# Reading an antibody interface: substitutions against a DUF7683 protein

The target is a DUF7683 domain-containing protein from Cyanophyceae, possibly a single domain of it: MQDICLELTWYAKEGDQFIGETVLKEVDLAKLRNLLNLPPDDPISYIHPIKEAHASFLQGFTNIKIDLSEYDYFIERAV

The starting binder is an antibody Fv: VH: QVQLQQWGAGLLKPSETLSLTCGVYGEDLEYQVWSWVRQPPGKRLEWIGEIFLSEFPNYHPSLKSRVTISLDMSKNQFSLNLTSVTAADTAVYFCAREIFRRGQQGAPWGQGTLVTVSS VL: DIQMTQSPSFVSASVGDRVTITCRASQGGEGTVAWYQQKPGKAPKLVIYADEYLASGVPSRFSGSGSGTEFTLTISSLQPEDFATYYCQHYYGEKSFGQGTKLEIK

Predicted starting complex, target first:
């Protein structure tokens, strides 16, 4: 199974302005797939918006403070 | 701008193999999701399957035993093979690129190919 | 498997009207729905992805909302070019499309 490299990206709520990105390190992929309602072997190839339940989980894998009231956050494949 | 152009035979007899090719112009195939969708006359769109890199095909369960989607990186093309066709496979077939990242331009589709399977 | 049920199947409306189309999924999720516009003889065009985000080049009169099992596409003030058939699609699993909603001029 190939290694999956994911990043957290965030954008302004108005005008879709890109604000930042960070690579997610050592994320528990099994739990992430479950939270995203994905099959156990899904390559996580689509963009996924982050909601409150996801943010609570993801906060443990990044030093970036996730604030859903300020920005829109997404999981994307790092390329 | 990314454009998809598709081609292949449009008239088949029962039991033959449907074979369509989609050429991709304006971007490389890598790290994108490439899909095939069909629409029987007067009916809803039906997702056939997709491929992410050559490693991750994903097919609709009802078609999985008959369908193969493949990438050809050297020609910047991807393809659909659907074996053992019947009249129920008559449809317009579309290739498409899915949205992989926020900020990508659109979600381009091919022009469609009517495939008719004689009864 | 995930089934998508659209309502209504048909809308008859005038230019300037506000229209809402609903799609119900048999199983829920977040960021799981796209909306497409299709005109006769043409390929579908993506309007909304991940429940609520506009695709590039789509006018702001289109909006998407919803979560769990119920999702909506809203057109706030219909324009002549908006008369088309609209499909929802669930992104994950079987990537099923709804049966479509035909939006016709009154």
């Amino acid at each position: 199974m190939q290694d999956i490299c994911l990043e957290l990206t965030w954008y302004a709520k108005e005008g879709d302005q890109f604000i930042g990105e960070t690579v997610l390190k050592e994320v528990d992929l099994a739990k992430l797939r479950n939270l995203l309602n994905l099959p156990p072997d899904d390559p996580i190839s689509y963009i996924h918006p982050i909601k409150e339940a996801h943010a609570s989980f993801l906060q443990g894998f990044t030093n970036i403070k996730i604030d859903l009231s300020e920005y829109d956050y997404f999981i994307e494949r790092a390329v | 701008q990314v454009q998809l152009q598709q081609w292949g035979a449009g008239l088949l007899k029962p039991s033959e193999t449907l074979s369509l090719t989609c050429g991709v112009y304006g971007e490389d195939l890598e790290y994108q999701v490439w899909s095939w969708v069909r629409q029987p006359p007067g009916k809803r769109l039906e997702w056939i399957g997709e491929i992410f890199l050559s490693e991750f095909p994903n097919y609709h369960p009802s078609l999985k035993s008959r369908v193969t989607i493949s990438l050809d990186m050297s020609k910047n093309q991807f393809s659909l093979n659907l074996t053992s066709v019947t009249a129920a496979d008559t449809a317009v077939y579309f290739c498409a690129r899915e949205i992989f990242r926020r900020g990508q331009q659109g979600a381009p589709w091919g022009q469609g190919t009517l495939v008719t399977v004689s009864s | 498997d995930i089934q998508m049920t659209q309502s209504p199947s048909f809308v008859s409306a005038s230019v300037g009207d506000r229209v809402t189309i609903t799609c119900r999924a048999s199983q829920g999720g977040e960021g799981t729905v796209a909306w497409y516009q299709q005109k006769p003889g043409k390929a579908p065009k993506l309007v909304i992805y991940a429940d609520e985000y506009l695709a590039s080049g789509v006018p702001s009169r289109f909006s998407g909302s919803g979560s769990g099992t119920e999702f909506t596409l809203t057109i706030s003030s219909l324009q002549p070019e908006d008369f088309a058939t609209y499909y929802c699609q669930h992104y994950y699993g079987e990537k099923s499309f709804g049966q479509g909603t035909k939006l016709e001029i009154k």

Binder residues are marked HC (heavy chain) or LC (light chain), and numbering is sequential along each chain. All structures and binding effects here are computed; none are measured.

The site spans a target loop bearing Ser45, Tyr46 and Ile47, strands bearing Glu7, Tyr11, Phe74, Glu76 and Arg77, and surrounding residues such as Asp16, Leu38 and Lys51. Each trial modifies the template, meaning the best design so far, and is compared with it.

## Trial 1

Should the binder carry HC Phe100Thr, its affinity is predicted to rise. In CDR-H3, phenylalanine rests against target Arg77 and Val79. Threonine instead meets target Ser45 and Tyr46, and its backbone hydrogen-bonds to that of Ile47. The smaller side chain plausibly lets the two main chains approach. LC Tyr92 also trades target His48 for Asn37 and Pro39. This variant becomes the template.

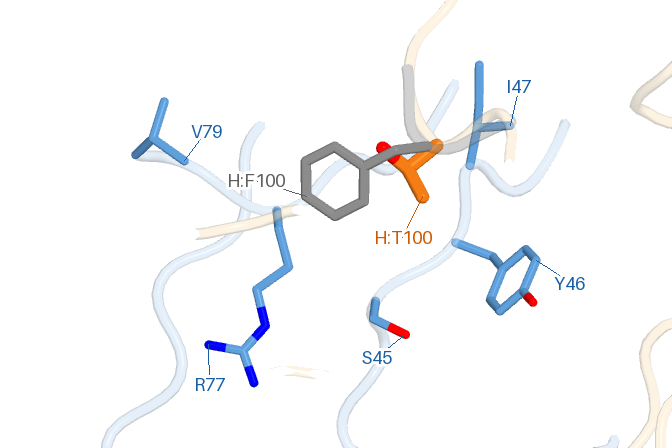
HC Phe100Thr near target Ser45, Tyr46, Ile47, Arg77 and Val79, with the old side chain gray, the new one orange and target residues blue. Here and below, any dashes link polar atoms that lie close in one sampled model; a bond that most other predictions lack is treated as absent in the text.

## Trial 2

The complex bearing HC Ile99Asn, Thr100Val and Arg101Tyr is likely looser than the template's. HC Asn99 gains contact with target Tyr46, but HC Val100 loses the backbone bond to Ile47. HC Tyr101 gives up arginine's salt bridges to target Glu7 and Glu76 and its hydrogen bond to the Arg77 backbone. A neutral ring seems a poor partner for these carboxylates, though no substitution is tested alone. The template stands.

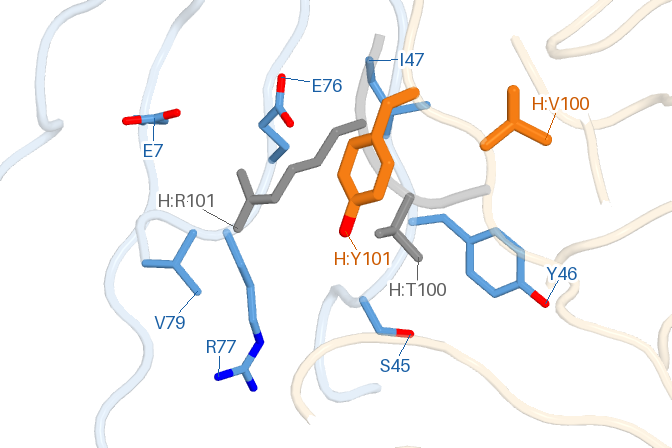
HC Arg101Tyr and Thr100Val with target Glu7, Ile47, Glu76 and Arg77.

## Trial 3

The variant with HC Phe56Tyr, HC Gly103Ser and LC Thr32Arg is predicted to bind more tightly. In CDR-H2, Tyr56 keeps target Pro43 but leaves Gln2, while HC Ser103 just brushes target Tyr11. In CDR-L1, the long arginine reaches the backbone of target Leu36 and forms a hydrogen bond where threonine had no lasting contact. That bond may help, but the credit cannot be divided. All three enter the template.

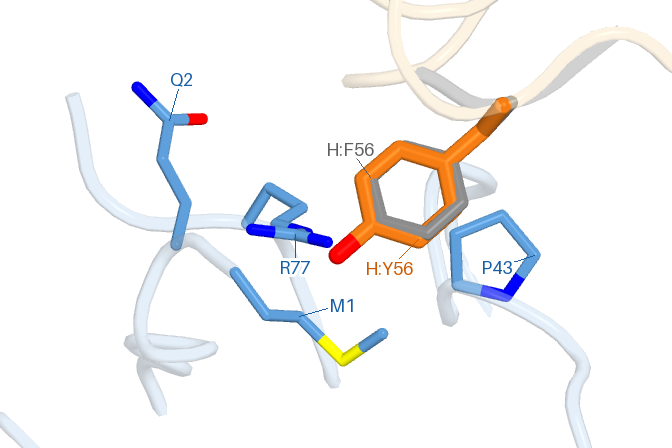
HC Phe56Tyr with target Met1, Gln2, Pro43 and Arg77.

## Trial 4

The LC Tyr91Leu variant should bind about as well as the template. This CDR-L3 position loses its hydrogen bond to target Asp42 but still touches Tyr46, and LC Arg32 picks up target His48. The bond appears dispensable. The template keeps tyrosine.

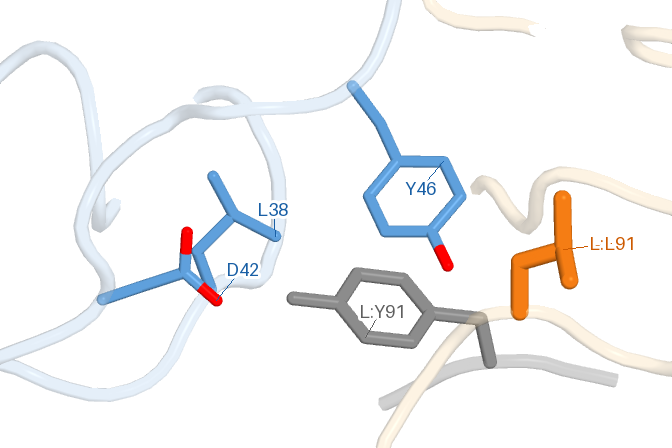
LC Tyr91Leu with target Leu38, Asp42 and Tyr46.

## Trial 5

HC Glu98Met probably makes the complex far looser. Glutamate, in CDR-H3, lies against target Tyr46; methionine makes no stable contact. The binder shifts, separating HC Tyr31 from target Val79 and HC Thr100 from Tyr46. Glutamate may help hold the loop's shape, since its direct contact hardly explains so large an effect. It is retained.

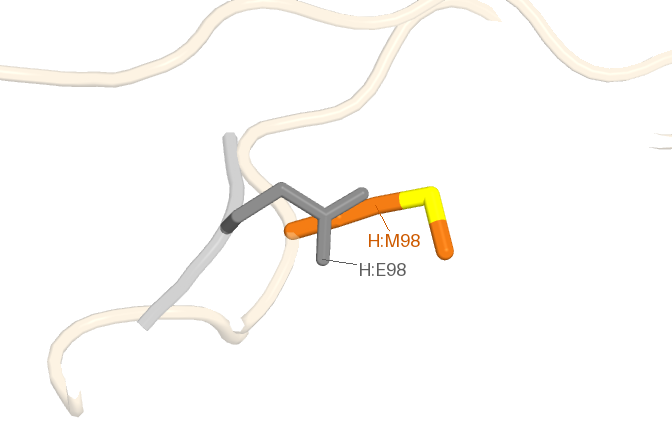
HC Glu98Met, with the old binder laid onto the new pose and no target residue near enough to draw.

## Trial 6

Following LC Tyr53Val, Tyr91Gln and Tyr92Met, modelled binding is severely impaired. LC Val53, in CDR-L2, loses target Phe74. In CDR-L3, Gln91 loses target Asp42 and only grazes Tyr46, while Met92 leaves Asn37 and Leu38. The binder moves, and HC Arg101 loses its salt bridges and hydrogen bond. Removing these rings together may take away the light chain's footing. The template is unchanged.

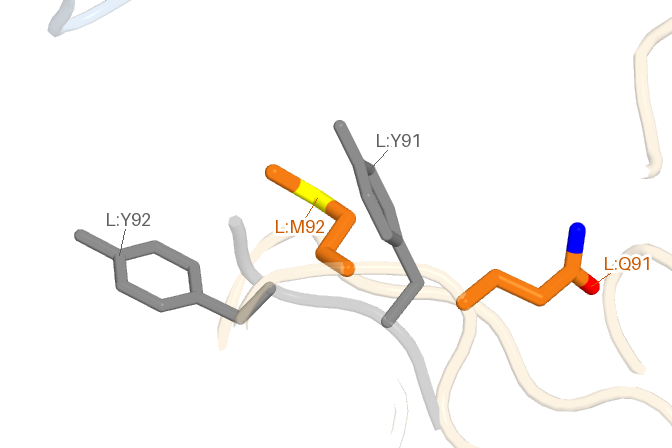
LC Tyr92Met and Tyr91Gln, with the old binder laid onto the new pose and no target residue near enough to draw.

## Trial 7

Should the binder carry LC Glu94Thr, its affinity is expected to hold steady. Neither residue engages the target consistently, so charge at this CDR-L3 position seems to matter little. The substitution is not adopted.

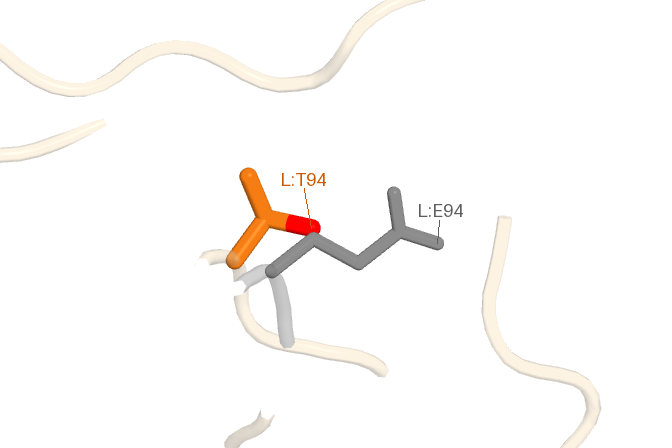
LC Glu94Thr, with no target residue near enough to draw.

## Trial 8

The complex bearing HC Arg102Tyr is likely far looser. In CDR-H3, arginine lies against target Tyr11 and Phe74 and forms a salt bridge with Asp16. Tyrosine keeps the aromatic contacts and the backbone bond to target Glu76, and even adds Ile47, but touches Asp16 without pairing charges. Extra packing apparently cannot replace the positive charge. Arginine stays.

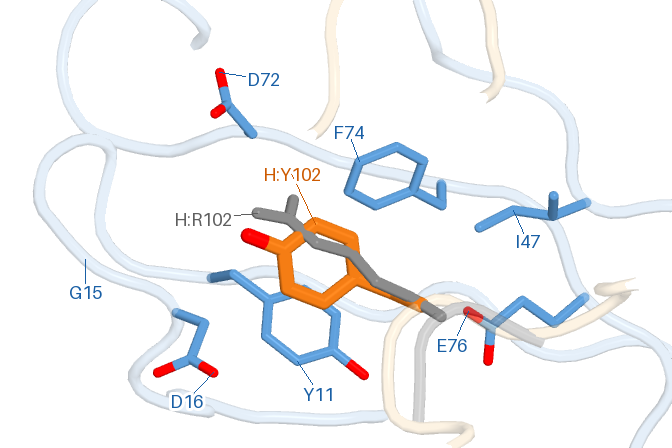
HC Arg102Tyr with target Tyr11, Asp16, Ile47, Phe74 and Glu76.

## Trial 9

The variant with HC Arg101Glu, HC Arg102Asn and LC Gln27Asn is predicted to bind far less tightly. The model cannot place it reliably, so its contacts are unknown. In the template, LC Gln27 of CDR-L1 only skims target Asn37, whereas the arginines pair with target Glu7, Glu76 and Asp16. Removing both positive charges and adding a negative one is the likelier cause. None is carried forward.

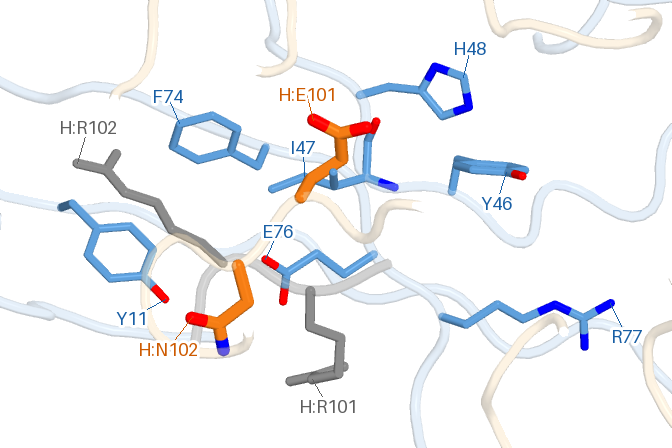
HC Arg101Glu and Arg102Asn laid onto the template's pose, with target Tyr11, Phe74, Glu76 and Arg77.

## Trial 10

The LC Tyr49Asn variant should bind less tightly. This framework tyrosine covers target Ile47, which the shorter, polar asparagine scarcely reaches. LC Lys95 also loses its hydrogen bond to target Tyr46, although HC Ser103 gains a backbone bond to Tyr11. A broad ring presumably suits the hydrophobic isoleucine better, and the template keeps it.

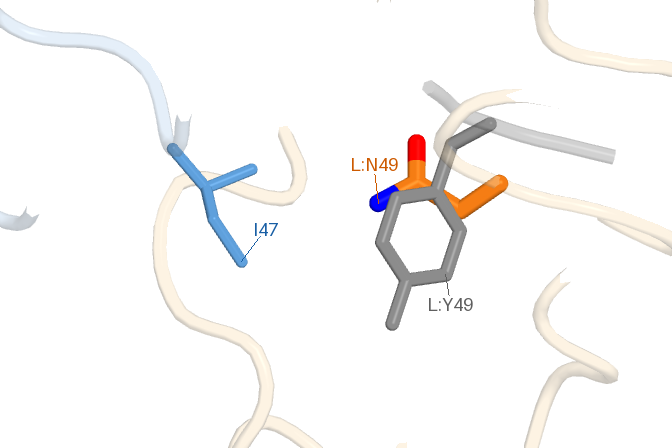
LC Tyr49Asn with target Ile47.

## Trial 11

LC Arg32Lys is probably indistinguishable from the template in affinity. Lysine preserves the hydrogen bond to the backbone of target Leu36, suggesting that either long, positive donor serves. The template retains arginine.

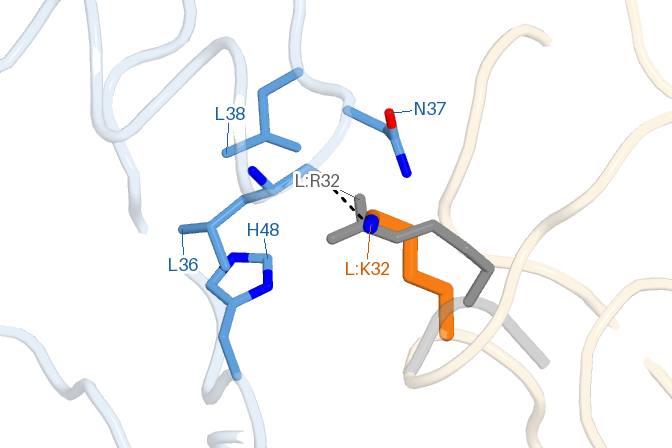
LC Arg32Lys with target Leu36, Asn37, Leu38 and His48.

## Trial 12

Following LC Tyr92Ile, computed binding is essentially unchanged. Isoleucine keeps target Leu38 and exchanges Asn37 for Tyr46 and His48. LC Lys95 loses its hydrogen bond to target Tyr46, while HC Arg102 gains one to the Gly15 backbone. A branched hydrophobic residue seems able to replace this ring, but is not adopted.

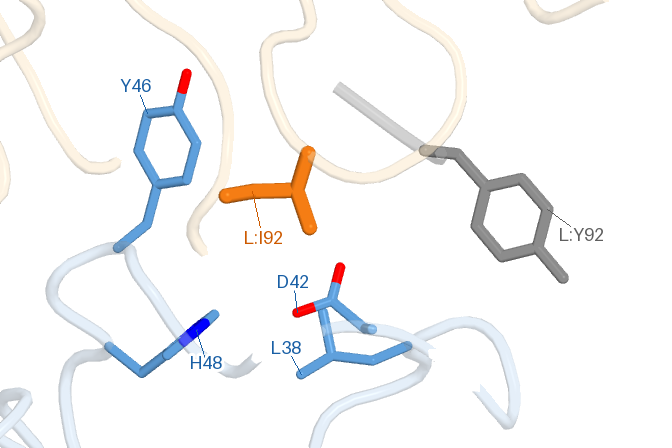
LC Tyr92Ile, with the old binder laid onto the new pose, near target Leu38, Tyr46 and His48.

## Trial 13

Should the binder carry LC Tyr53His, its affinity is predicted to fall. Histidine still touches target Phe74 and adds Asp72, but HC Thr100 loses target Tyr46. The smaller, more polar ring may cover phenylalanine less well; the contacts alone do not settle the cause. Tyrosine stays.

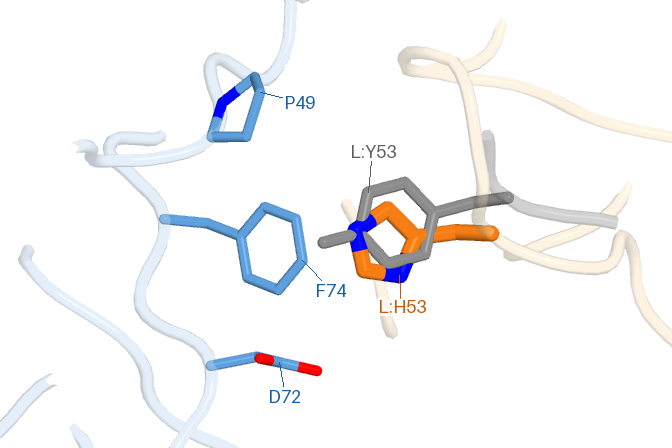
LC Tyr53His with target Pro49, Asp72 and Phe74.

## Trial 14

The complex bearing LC Tyr91Arg is likely no different in strength. Like leucine, arginine keeps target Tyr46 and loses the hydrogen bond to Asp42, forming no salt bridge in its place. Elsewhere, HC Arg102 gains a salt bridge to target Asp72, and LC Lys95 loses packing against Tyr46. LC position 91 appears tolerant of quite different chemistries. The template stands.

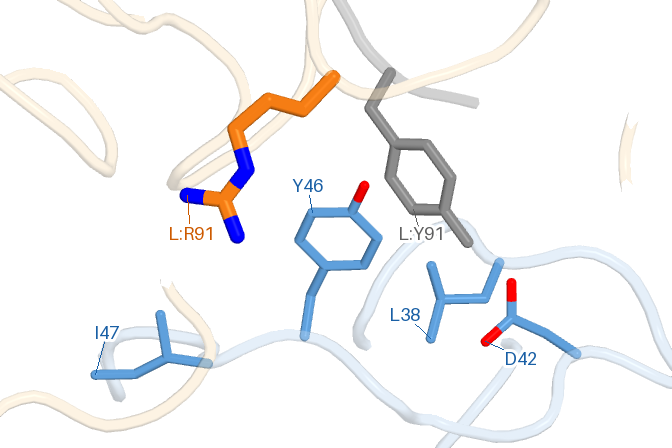
LC Tyr91Arg with target Leu38, Asp42, Tyr46 and Ile47.

## Trial 15

The variant with HC Arg101Phe, HC Arg102Tyr and LC Gly93Asn is predicted to bind far less tightly. No dependable placement emerges. The CDR-L3 glycine only borders target Pro39 in the template, while the aromatic replacements cannot reproduce the arginines' salt bridges. HC Arg102Tyr alone already brings a large predicted loss, so the other effects remain unresolved. All are set aside.

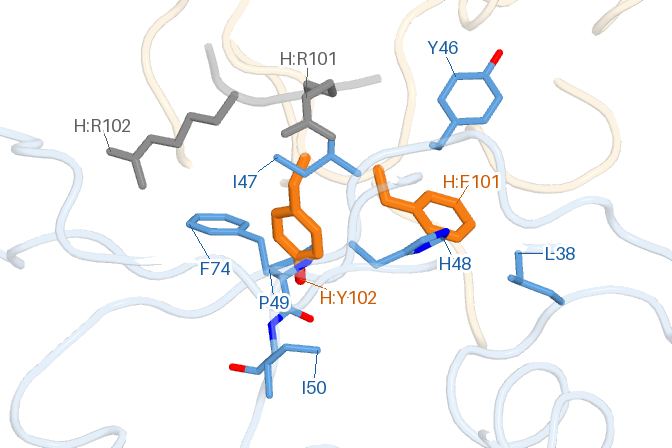
HC Arg102Tyr and Arg101Phe laid onto the template's pose, with target Tyr46, Ile47, His48 and Phe74.

## Trial 16

The HC Pro57Thr variant should bind about as well as the template. Neither residue holds a target contact, and CDR-H2 seems not to depend on proline's rigidity here. The template is unchanged.

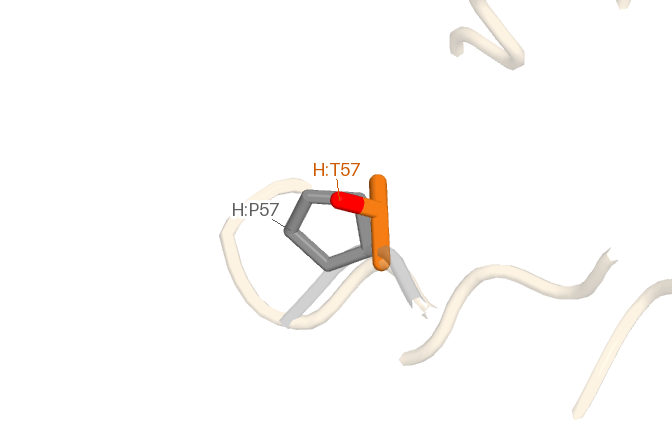
HC Pro57Thr, with no target residue near enough to draw.

## The resulting design

The best design comes from trial 3 and carries HC Phe56Tyr, HC Phe100Thr, HC Gly103Ser and LC Thr32Arg. It is predicted to bind far more tightly than the start, with a confidently modelled interface.

Its sequence is: VH: QVQLQQWGAGLLKPSETLSLTCGVYGEDLEYQVWSWVRQPPGKRLEWIGEIFLSEYPNYHPSLKSRVTISLDMSKNQFSLNLTSVTAADTAVYFCAREITRRSQQGAPWGQGTLVTVSS VL: DIQMTQSPSFVSASVGDRVTITCRASQGGEGRVAWYQQKPGKAPKLVIYADEYLASGVPSRFSGSGSGTEFTLTISSLQPEDFATYYCQHYYGEKSFGQGTKLEIK

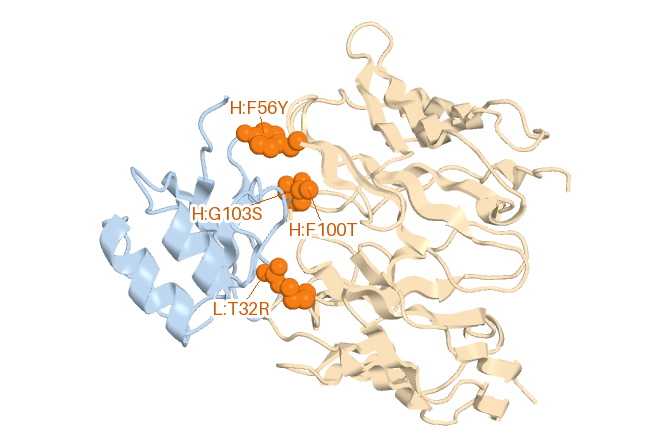
The final complex, with the target pale blue, the binder pale orange and side chains that differ from the start as orange spheres.

## What this target wants

The predictions favor positive charge in CDR-H3: HC Arg102 facing target Asp16, and HC Arg101 facing Glu7 and Glu76. The evidence is firmer for Arg102, since Arg101 changes only in combinations. Beside the target's Ser45–Ile47 loop, they favor glutamate at HC 98 and the compact threonine at HC 100.

On the light chain, they favor tyrosines at LC 49 and 53, against target Ile47 and Phe74. Arginine or lysine at LC 32 can reach the target Leu36 backbone. There is latitude at LC 91, LC 92, LC 94 and HC 57, changed one at a time.

The predictions argue against replacing the CDR-H3 arginines with neutral or acidic residues, placing methionine at HC 98, shrinking LC Tyr49 or Tyr53, and stripping several light-chain tyrosines at once.